The starting design is a 64-residue minibinder set against a putative pyridoxamine 5'-phosphate oxidase domain-containing protein from unclassified Spirochaetota.

Target sequence, possibly one domain of the protein: MAILESNVIQNLEENSLCTVVSVARYRLASRTMMYAYNAGKIYLLTANTTGKLDDMKYTDKGLLHIGNGKLDDMNSYDISIPGYFEVLKEDNPLFQEGYLTLAKKNPEVLGIMNSDMKNAYSLILFKYREIRAWTLLQALSGEEKTVIKV

Starting design: GRYTIDLESGKSVEVDFEPSDKTDEDFEAPVAQLQRAYREGKITPAELAEARRVVAAFLELKRS

Folding the sequences together gives this model.
Amino acid sequence: MAILESNVIQNLEENSLCTVVSVARYRLASRTMMYAYNAGKIYLLTANTTGKLDDMKYTDKGLLHIGNGKLDDMNSYDISIPGYFEVLKEDNPLFQEGYLTLAKKNPEVLGIMNSDMKNAYSLILFKYREIRAWTLLQALSGEEKTVIKV
Amino acid sequence: GRYTIDLESGKSVEVDFEPSDKTDEDFEAPVAQLQRAYREGKITPAELAEARRVVAAFLELKRS
Repeated sequence: MAILESNVIQNLEENSLCTVVSVARYRLASRTMMYAYNAGKIYLLTANTTGKLDDMKYTDKGLLHIGNGKLDDMNSYDISIPGYFEVLKEDNPLFQEGYLTLAKKNPEVLGIMNSDMKNAYSLILFKYREIRAWTLLQALSGEEKTVIKV
Repeated sequence: GRYTIDLESGKSVEVDFEPSDKTDEDFEAPVAQLQRAYREGKITPAELAEARRVVAAFLELKRS
């Protein structure tokens, strides 16, 4: 019934894909992106050719949605995180940390990091101050999301 | 205002509504427009579901 912060963190650590919703003036976009959570930081990775970076061209504001939303598991978690995008350049000290964080979940990322292929990708730090979550049971019961301040 | 929703499929769909942080009515108006686009064959069932999630996320973001 009640949301446990430790279970929310576990869900963030166990998942590797999220839906990114971005808002630029009167344009809204929805994109699937690889992500990884570590020690309070969220990193996203997307290929430059997918057009997903164009959504961020006019805005750094968005919302991440993480969850497996199984219709037969009333205790499954649905997580939303409002925040801001920062595209990391190679000279940022977090650049290497971001790639290594993603690689823990997706070993193929090491190949990208260590080759010219990284020039075809963008690494994004998602900056946020709260995480919102509910279980499927809470959503169907009309309850409000639990807010975890960070 | 008039919002364009860019879907993962590459399609775009438009909704006209006035978002606020006050009522569920803000969600209902764009949903009716999206359902009409679906009934007119402009978007698939999966694209309708995606677009509804985008509107919901946008309204959630407006409240933050």

All structures and binding outcomes here are computational predictions, and none has been measured.

The binder's first strand pairs with the target through backbone hydrogen bonds, from Thr4 to target Tyr26 and Leu28, and from Asp6 to target Leu28 and Ser30. Binder Tyr3 and Ile5 rest against target Leu28, and Glu8, in the next loop, reaches target Thr32. The binder's second helix covers a largely nonpolar patch of target Val21, Val23, Leu28 and Leu63, using Val54, Ala57 and Phe58. Near its end, Glu60 meets target Arg132 and Lys145. This is our initial working design, and each trial edits the working design and is compared with it.

Q: Trial 1 is Lys62→Arg, at a binder helix position with no lasting target contact. What is the predicted effect on affinity?

A: There is no discernible effect. Arginine keeps the positive charge and also finds no steady partner, which probably explains why the swap matters so little. The working design keeps Lys62.

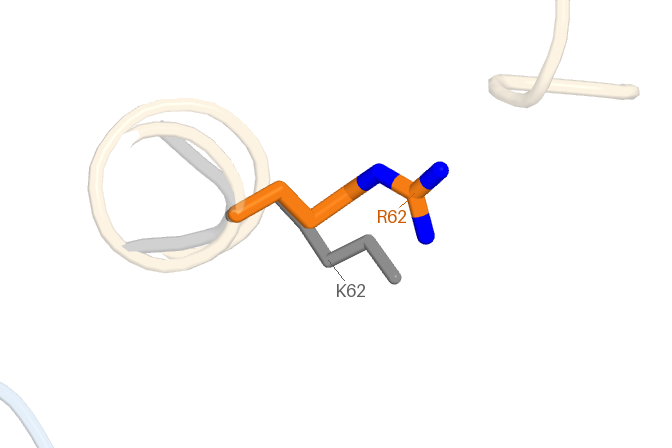
Lys62→Arg is shown with the old side chain gray and the new one orange; target residues, blue in these close-ups, are too distant to appear here. Only one of the repeated predictions is pictured each time, with dashes for its possible hydrogen bonds; the text goes by what most predictions agree on, which may be fewer bonds.

Q: Trial 2 is Asp6→Ser + Leu7→Thr + Ala57→Ile. Besides pairing backbones, binder Asp6 forms a salt bridge with target Arg27. Leu7 grazes target Ser30 and Arg31, and Ala57 sits against target Val21 and Leu63. Is this a worse binder than the working design?

A: Yes, it is predicted to bind far worse, and it cannot be placed reliably on the target. Losing the salt bridge or crowding the helix with a branched isoleucine could be responsible, but the effects cannot be separated. None of the edits is kept.

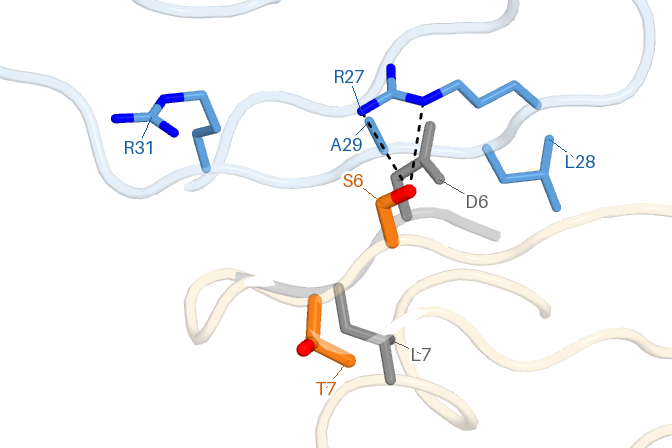
Asp6→Ser and Leu7→Thr are shown with target Arg27, Leu28, Ala29 and Arg31.

Q: Trial 3 is Val54→Ser + Glu60→Asn + Arg63→Glu. Binder Val54 touches target Leu28 and Ser30. Glu60 lies against target Leu63, hydrogen-bonds to Ser80 and forms salt bridges with Arg132 and Lys145, while binder Arg63 just brushes that same arginine. Is affinity expected to increase?

A: No; a large decrease is expected, with no dependable bound structure. Asparagine is shorter than glutamate and uncharged, and serine gives up nonpolar surface, so either might contribute. The working design stands.

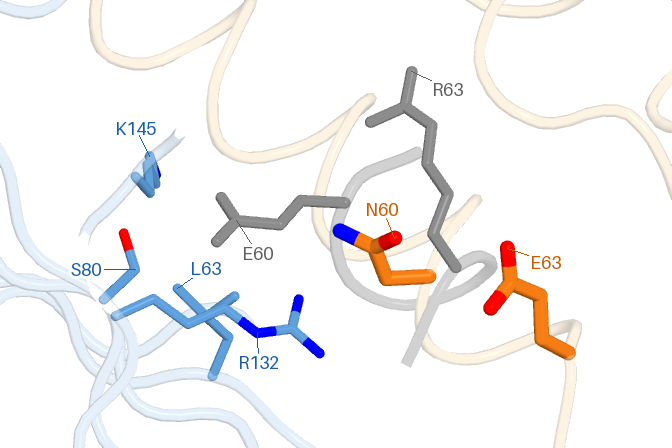
Glu60→Asn and Arg63→Glu are shown with target Leu63, Ser80, Arg132 and Lys145.

Q: Trial 4 is Asp6→Val + Glu8→Lys + Glu60→Met. Binder Asp6 pairs with target Arg27, Glu8 touches target Arg31 and hydrogen-bonds to Thr32, and Glu60 pairs with target Arg132 and Lys145. Do these edits improve complementarity?

A: No, predicted binding worsens greatly, and the binder's placement becomes uncertain. Three acidic side chains disappear from beside basic target residues, one replaced by a positive charge, so a poorer charge match is a plausible cause. The edits are discarded.

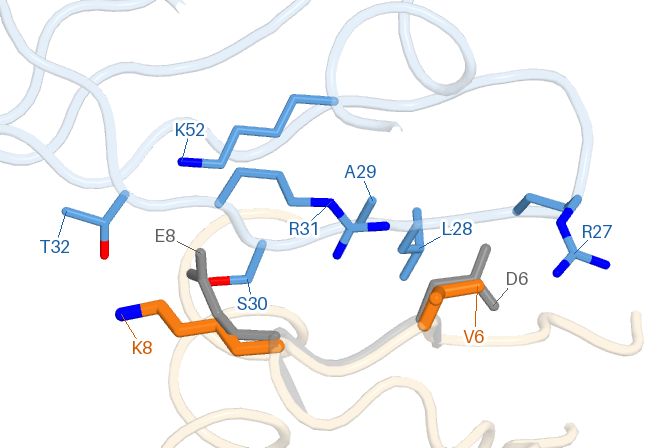
Asp6→Val and Glu8→Lys are laid onto the working design's pose, near target Arg27, Ser30, Arg31, Thr32 and Lys52.

Q: Trial 5 is Ser64→Glu, at the binder's C-terminus, where serine rests on target Pro82. Can you tell me how binding shifts, if at all?

A: Predicted binding doesn't shift appreciably. Glu64 forms a salt bridge with target Arg132 but also sits near target Glu130, so attraction and repulsion may cancel. Elsewhere, binder Phe17 gains contact with target Leu28, and binder Leu61 loses contact with target Lys61. Ser64 stays.

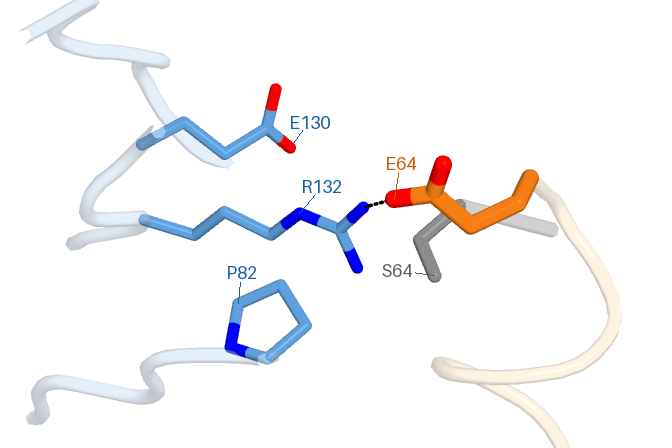
Ser64→Glu is shown with target Pro82, Glu130 and Arg132.

Q: Trial 6 is Arg2→Lys, in the binder's first strand, where arginine only skims target Tyr26. Would dropping this edit mean missing a better binder?

A: No, it is predicted to bind about the same. Lysine skims target Tyr26 too, and a marginal contact seems indifferent to which positive side chain supplies it. Arg2 stays.

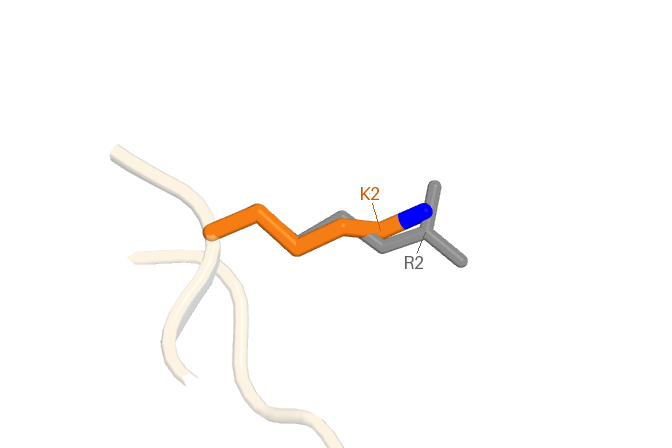
Arg2→Lys is shown, with no target residue near enough to draw.

Q: Trial 7 is Asp21→Glu, in a binder loop, at a position without steady target contact. How does it affect affinity?

A: No discernible effect is predicted. Glutamate keeps the negative charge and likewise stays clear of the target. Binder Ser64 loses its contact with target Pro82, apparently at little cost. The edit is not carried forward.

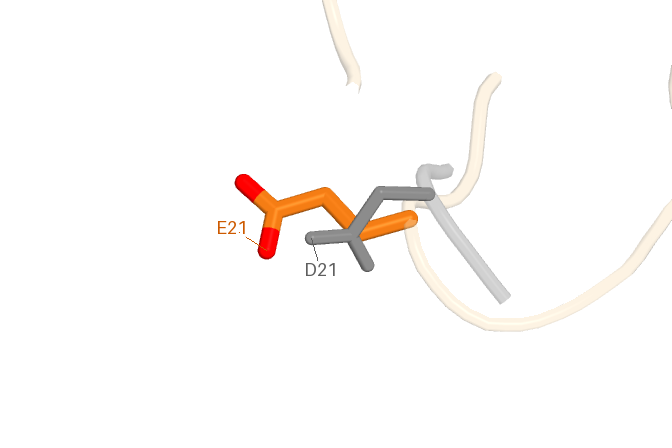
Asp21→Glu is shown, with no target residue within drawing range.

Q: Trial 8 is Glu60→Lys. This binder glutamate contacts target Leu63, Ser80, Arg132 and Lys145. Does the variant bind worse than the working design?

A: Yes, it is predicted to bind far worse, and no trustworthy bound arrangement emerges. Here a single edit isolates the position. The likely reason is that lysine gives up the salt bridges and brings a positive charge toward target Arg132 and Lys145. Glu60 stays.

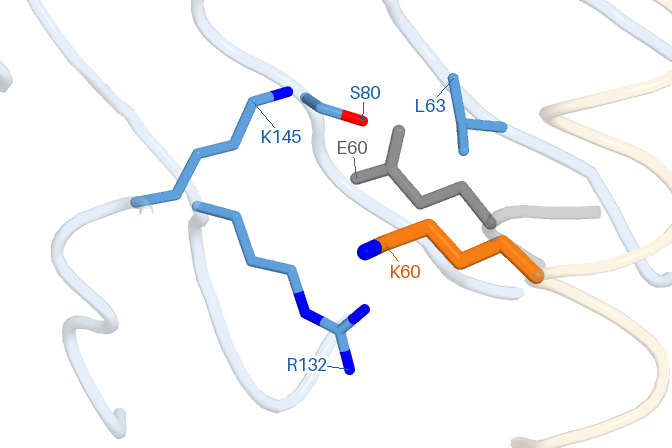
Glu60→Lys is shown with target Leu63, Ser80, Arg132 and Lys145.

Q: Trial 9 is Tyr3→Val + Leu7→Asp + Val54→Asn. Binder Tyr3 lies against target Tyr26 and Leu28, Leu7 grazes target Ser30 and Arg31, and Val54 touches target Leu28 and Ser30. Should we expect higher affinity?

A: No; a large decrease is expected, and the complex is too uncertain to read contacts from. An aromatic ring is removed and two nonpolar side chains turn polar, which might weaken the interface or the binder's own fold. No one edit can be blamed, and none is kept.

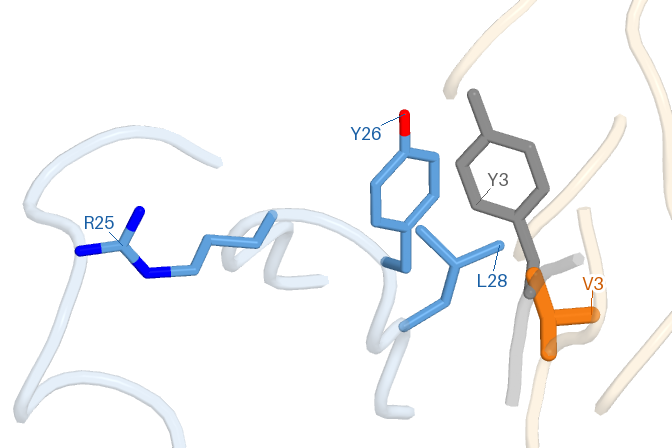
Tyr3→Val is laid onto the working design's pose, beside target Arg25, Tyr26 and Leu28.

Q: Trial 10 is Glu50→Trp, where the binder's second helix meets target Ser30. Does it improve complementarity at the interface?

A: No, modelled binding worsens sharply, leaving no reliable placement. The bulky ring may fit poorly at this polar spot, or the loss of negative charge near target Arg31 may matter. Glu50 stays.

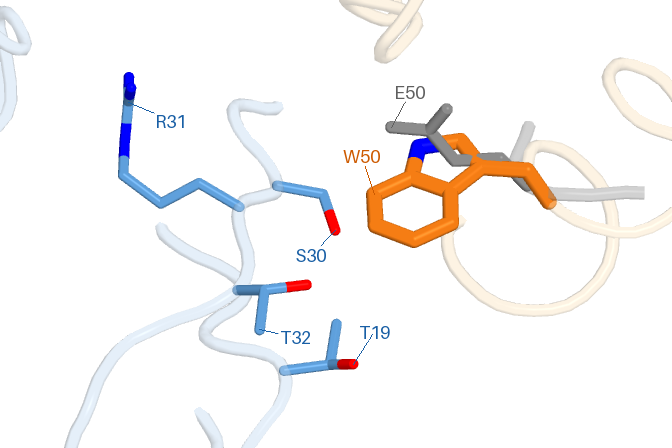
Glu50→Trp is shown with target Thr19, Ser30, Arg31 and Thr32.

Q: Trial 11 is Glu8→Thr + Glu50→Gln + Leu61→Thr. Binder Glu8 engages target Arg31 and Thr32, Glu50 touches target Ser30, and Leu61 nestles against target Lys61, Gly62 and Pro82. Which way does binding shift, if at all?

A: It shifts far downward in the prediction, with no convincing bound structure. Two negative charges are lost, and threonine offers less reach than leucine and suits a helix less well. Any of these could contribute, and the working design is unchanged.

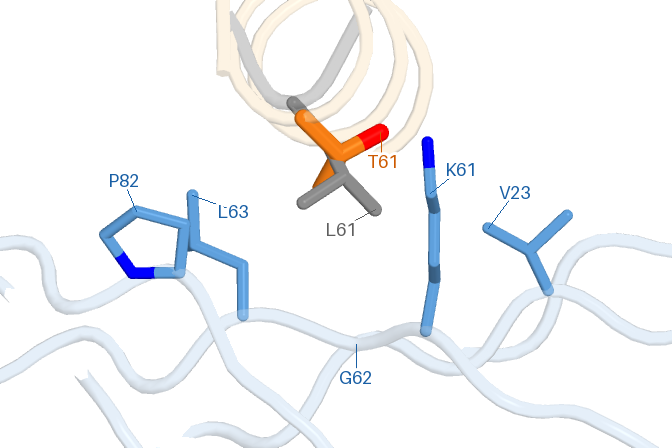
Binder Leu61→Thr is shown with target Val23, Lys61, Gly62, Leu63 and Pro82.

Q: Trial 12 is Glu8→Thr alone. The binder's glutamate leans on target Arg31 and hydrogen-bonds to Thr32, including its backbone. If I leave this edit out, do I miss a better binder?

A: No, predicted binding is about the same. Thr8 merely brushes target Ser30, and binder Asp6 loses its contact with target Ala29 and its hydrogen bonds to Ser30 and Arg31. These contacts thus seem dispensable, and the decline in trial 11 probably involves Glu50→Gln, Leu61→Thr or the combination. Glu8 stays.

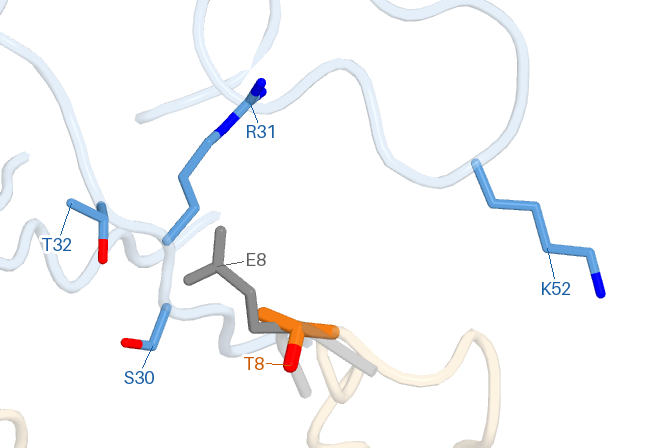
Glu8→Thr is shown with target Ser30, Arg31, Thr32 and Lys52.

Q: Trial 13 is Tyr3→Trp + Lys11→Arg + Val54→Ala. Binder Tyr3 touches target Tyr26 and Leu28, Lys11 in the second strand has no steady target partner, and Val54 touches target Leu28 and Ser30. What is the effect on affinity?

A: Predicted affinity increases, and all three edits enter the working design. Trp3 spreads across target Val23, Tyr26, Arg27 and Leu28, Ala54 settles against target Val21, and Arg11 stays out of contact. The broader ring may bury more surface while alanine lets the helix sit comfortably, but no edit can take the credit alone.

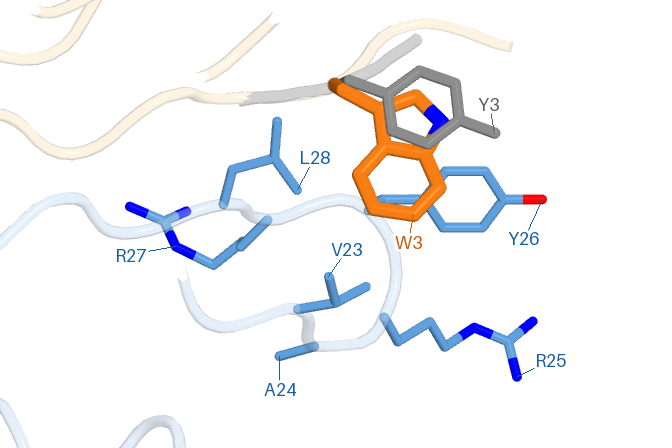
Tyr3→Trp is shown with the target stretch from Val23 to Leu28.

Q: Trial 14 is Ala54→Glu, replacing the binder alanine that now rests on target Val21. Is the result a worse binder than the new working design?

A: Yes, it is predicted to be far worse, and its position on the target is unresolved. Glutamate probably forces a longer, charged group into a tight and partly nonpolar space. Ala54 stays.

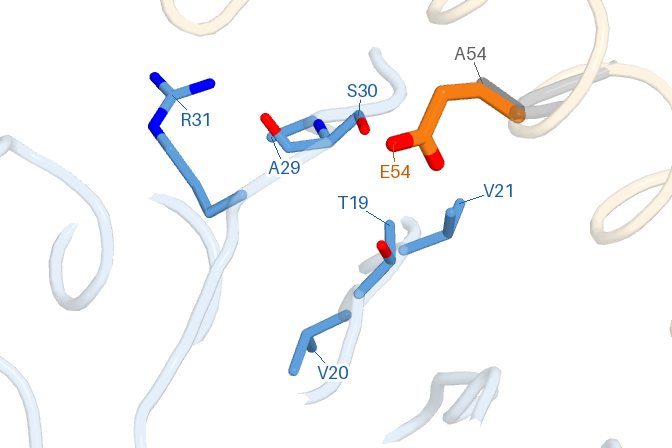
Ala54→Glu is laid onto the working design's pose, among target Thr19, Val20, Val21, Ala29, Ser30 and Arg31.

Q: Trial 15 is Glu8→Ile + Ala54→Gln + Ala57→Leu. Binder Glu8 contacts target Arg31 and Thr32, both alanines touch target Val21, and Ala57 also meets target Leu63. Is an increase in affinity expected?

A: No; a large decrease is expected. Even so, Gln54 hydrogen-bonds to target Ala29 and Ser30, and Leu57 adds contact with target His65. Ile8 only grazes target Ser30, binder Asp6 loses hydrogen bonds to target Ser30 and Arg31, and binder Glu50 loses the one it makes to Ser30 in the working design. The larger helix residues may disturb the fit despite their new contacts, though no edit is isolated. None is kept.

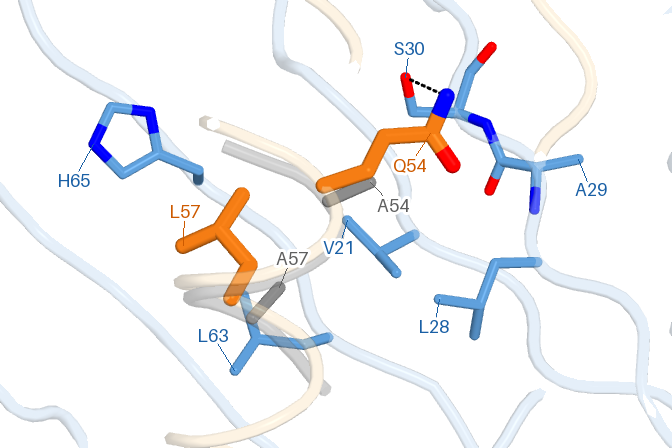
Ala54→Gln and Ala57→Leu are shown with target Val21, Leu28, Ala29, Ser30, Leu63 and His65.

Q: Trial 16 is Glu50→Arg. The binder's glutamate both touches and hydrogen-bonds to target Ser30. Does arginine complement the target better?

A: No, computed binding worsens greatly. Arg50 still reaches target Ser30, bonding to its backbone, but binder Asp6 loses its bond to target Arg31 and Glu8 loses part of its hold on target Thr32. Similar losses are tolerated in trial 12, so added bulk or a poorer charge match near target Arg31 is a likelier cause, as with tryptophan. Glu50 stays.

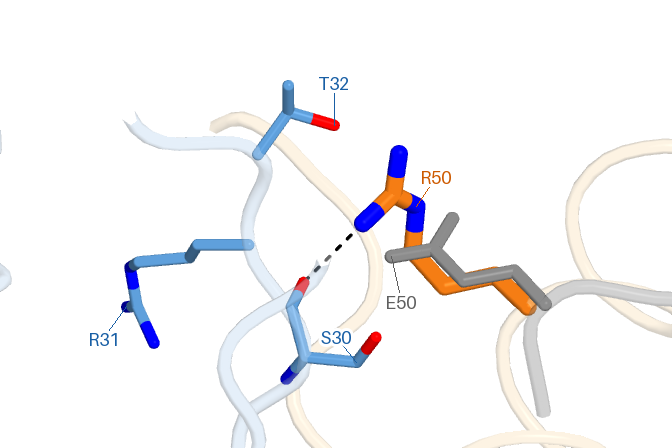
Glu50→Arg is shown with target Ser30, Arg31 and Thr32.

Q: Trial 17 is Asp21→Ala, at the binder loop position that makes no lasting target contact. How does binding shift, if at all?

A: Predicted binding shifts upward, and the edit joins the working design. Ala21 makes no lasting contact either, and binder Glu60 loses its close packing against target Arg132 while keeping the salt bridge. The contacts do not explain the gain.

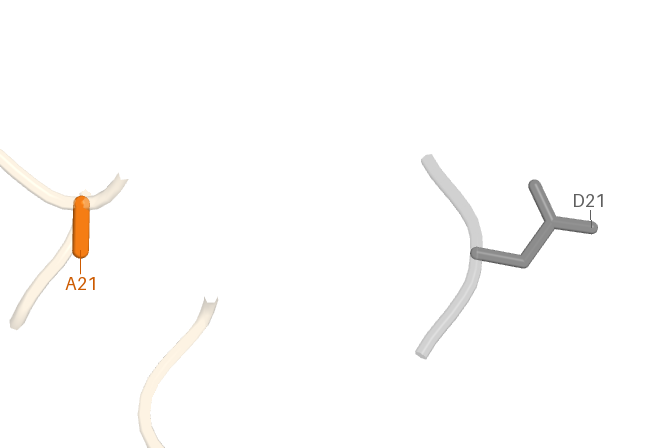
Asp21→Ala is shown with the earlier binder laid onto the variant's pose and no target residue near enough to draw.

The best design overall carries Tyr3→Trp + Lys11→Arg + Asp21→Ala + Val54→Ala. It is predicted to bind better than the start, with a confidently modelled interface.

Final design: GRWTIDLESGRSVEVDFEPSAKTDEDFEAPVAQLQRAYREGKITPAELAEARRAVAAFLELKRS

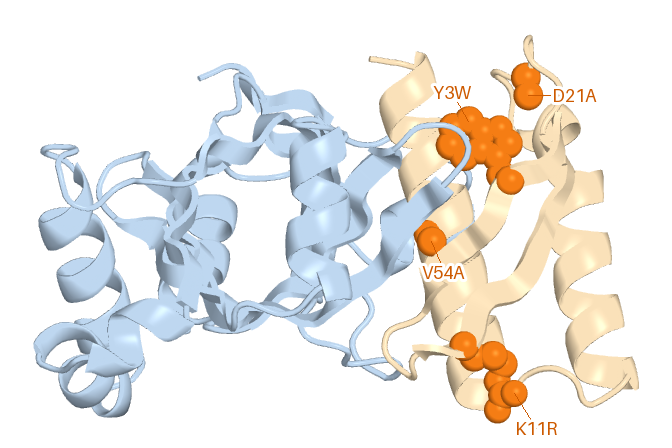
The whole final complex is shown with the target pale blue, the binder pale orange and the side chains that differ from the start as orange spheres.

For this target, the predictions favor a binder strand that pairs with the backbone from target Tyr26 to Ser30, through binder Thr4 and Asp6, with the aspartate facing target Arg27. Nonpolar side chains surround that pairing: a broad aromatic at binder position 3, with Ile5, Phe17 and Phe58, covers target Leu28. On the helix, they favor small nonpolar residues at 54 and 57 over target Val21, and leucine at 61 beside target Pro82. The preferences at binder positions 3, 6, 57 and 61 rest on modelled contacts and combined edits, so they are less certain.

Single edits give the clearest support for glutamate at binder position 60, facing target Arg132 and Lys145, and glutamate at 50, beside target Ser30. Binder positions 2, 8, 62 and 64 tolerate the single edits tried. The predictions disfavor positive charge at 50 or 60, a bulky ring at 50, and a long polar or charged side chain at 54.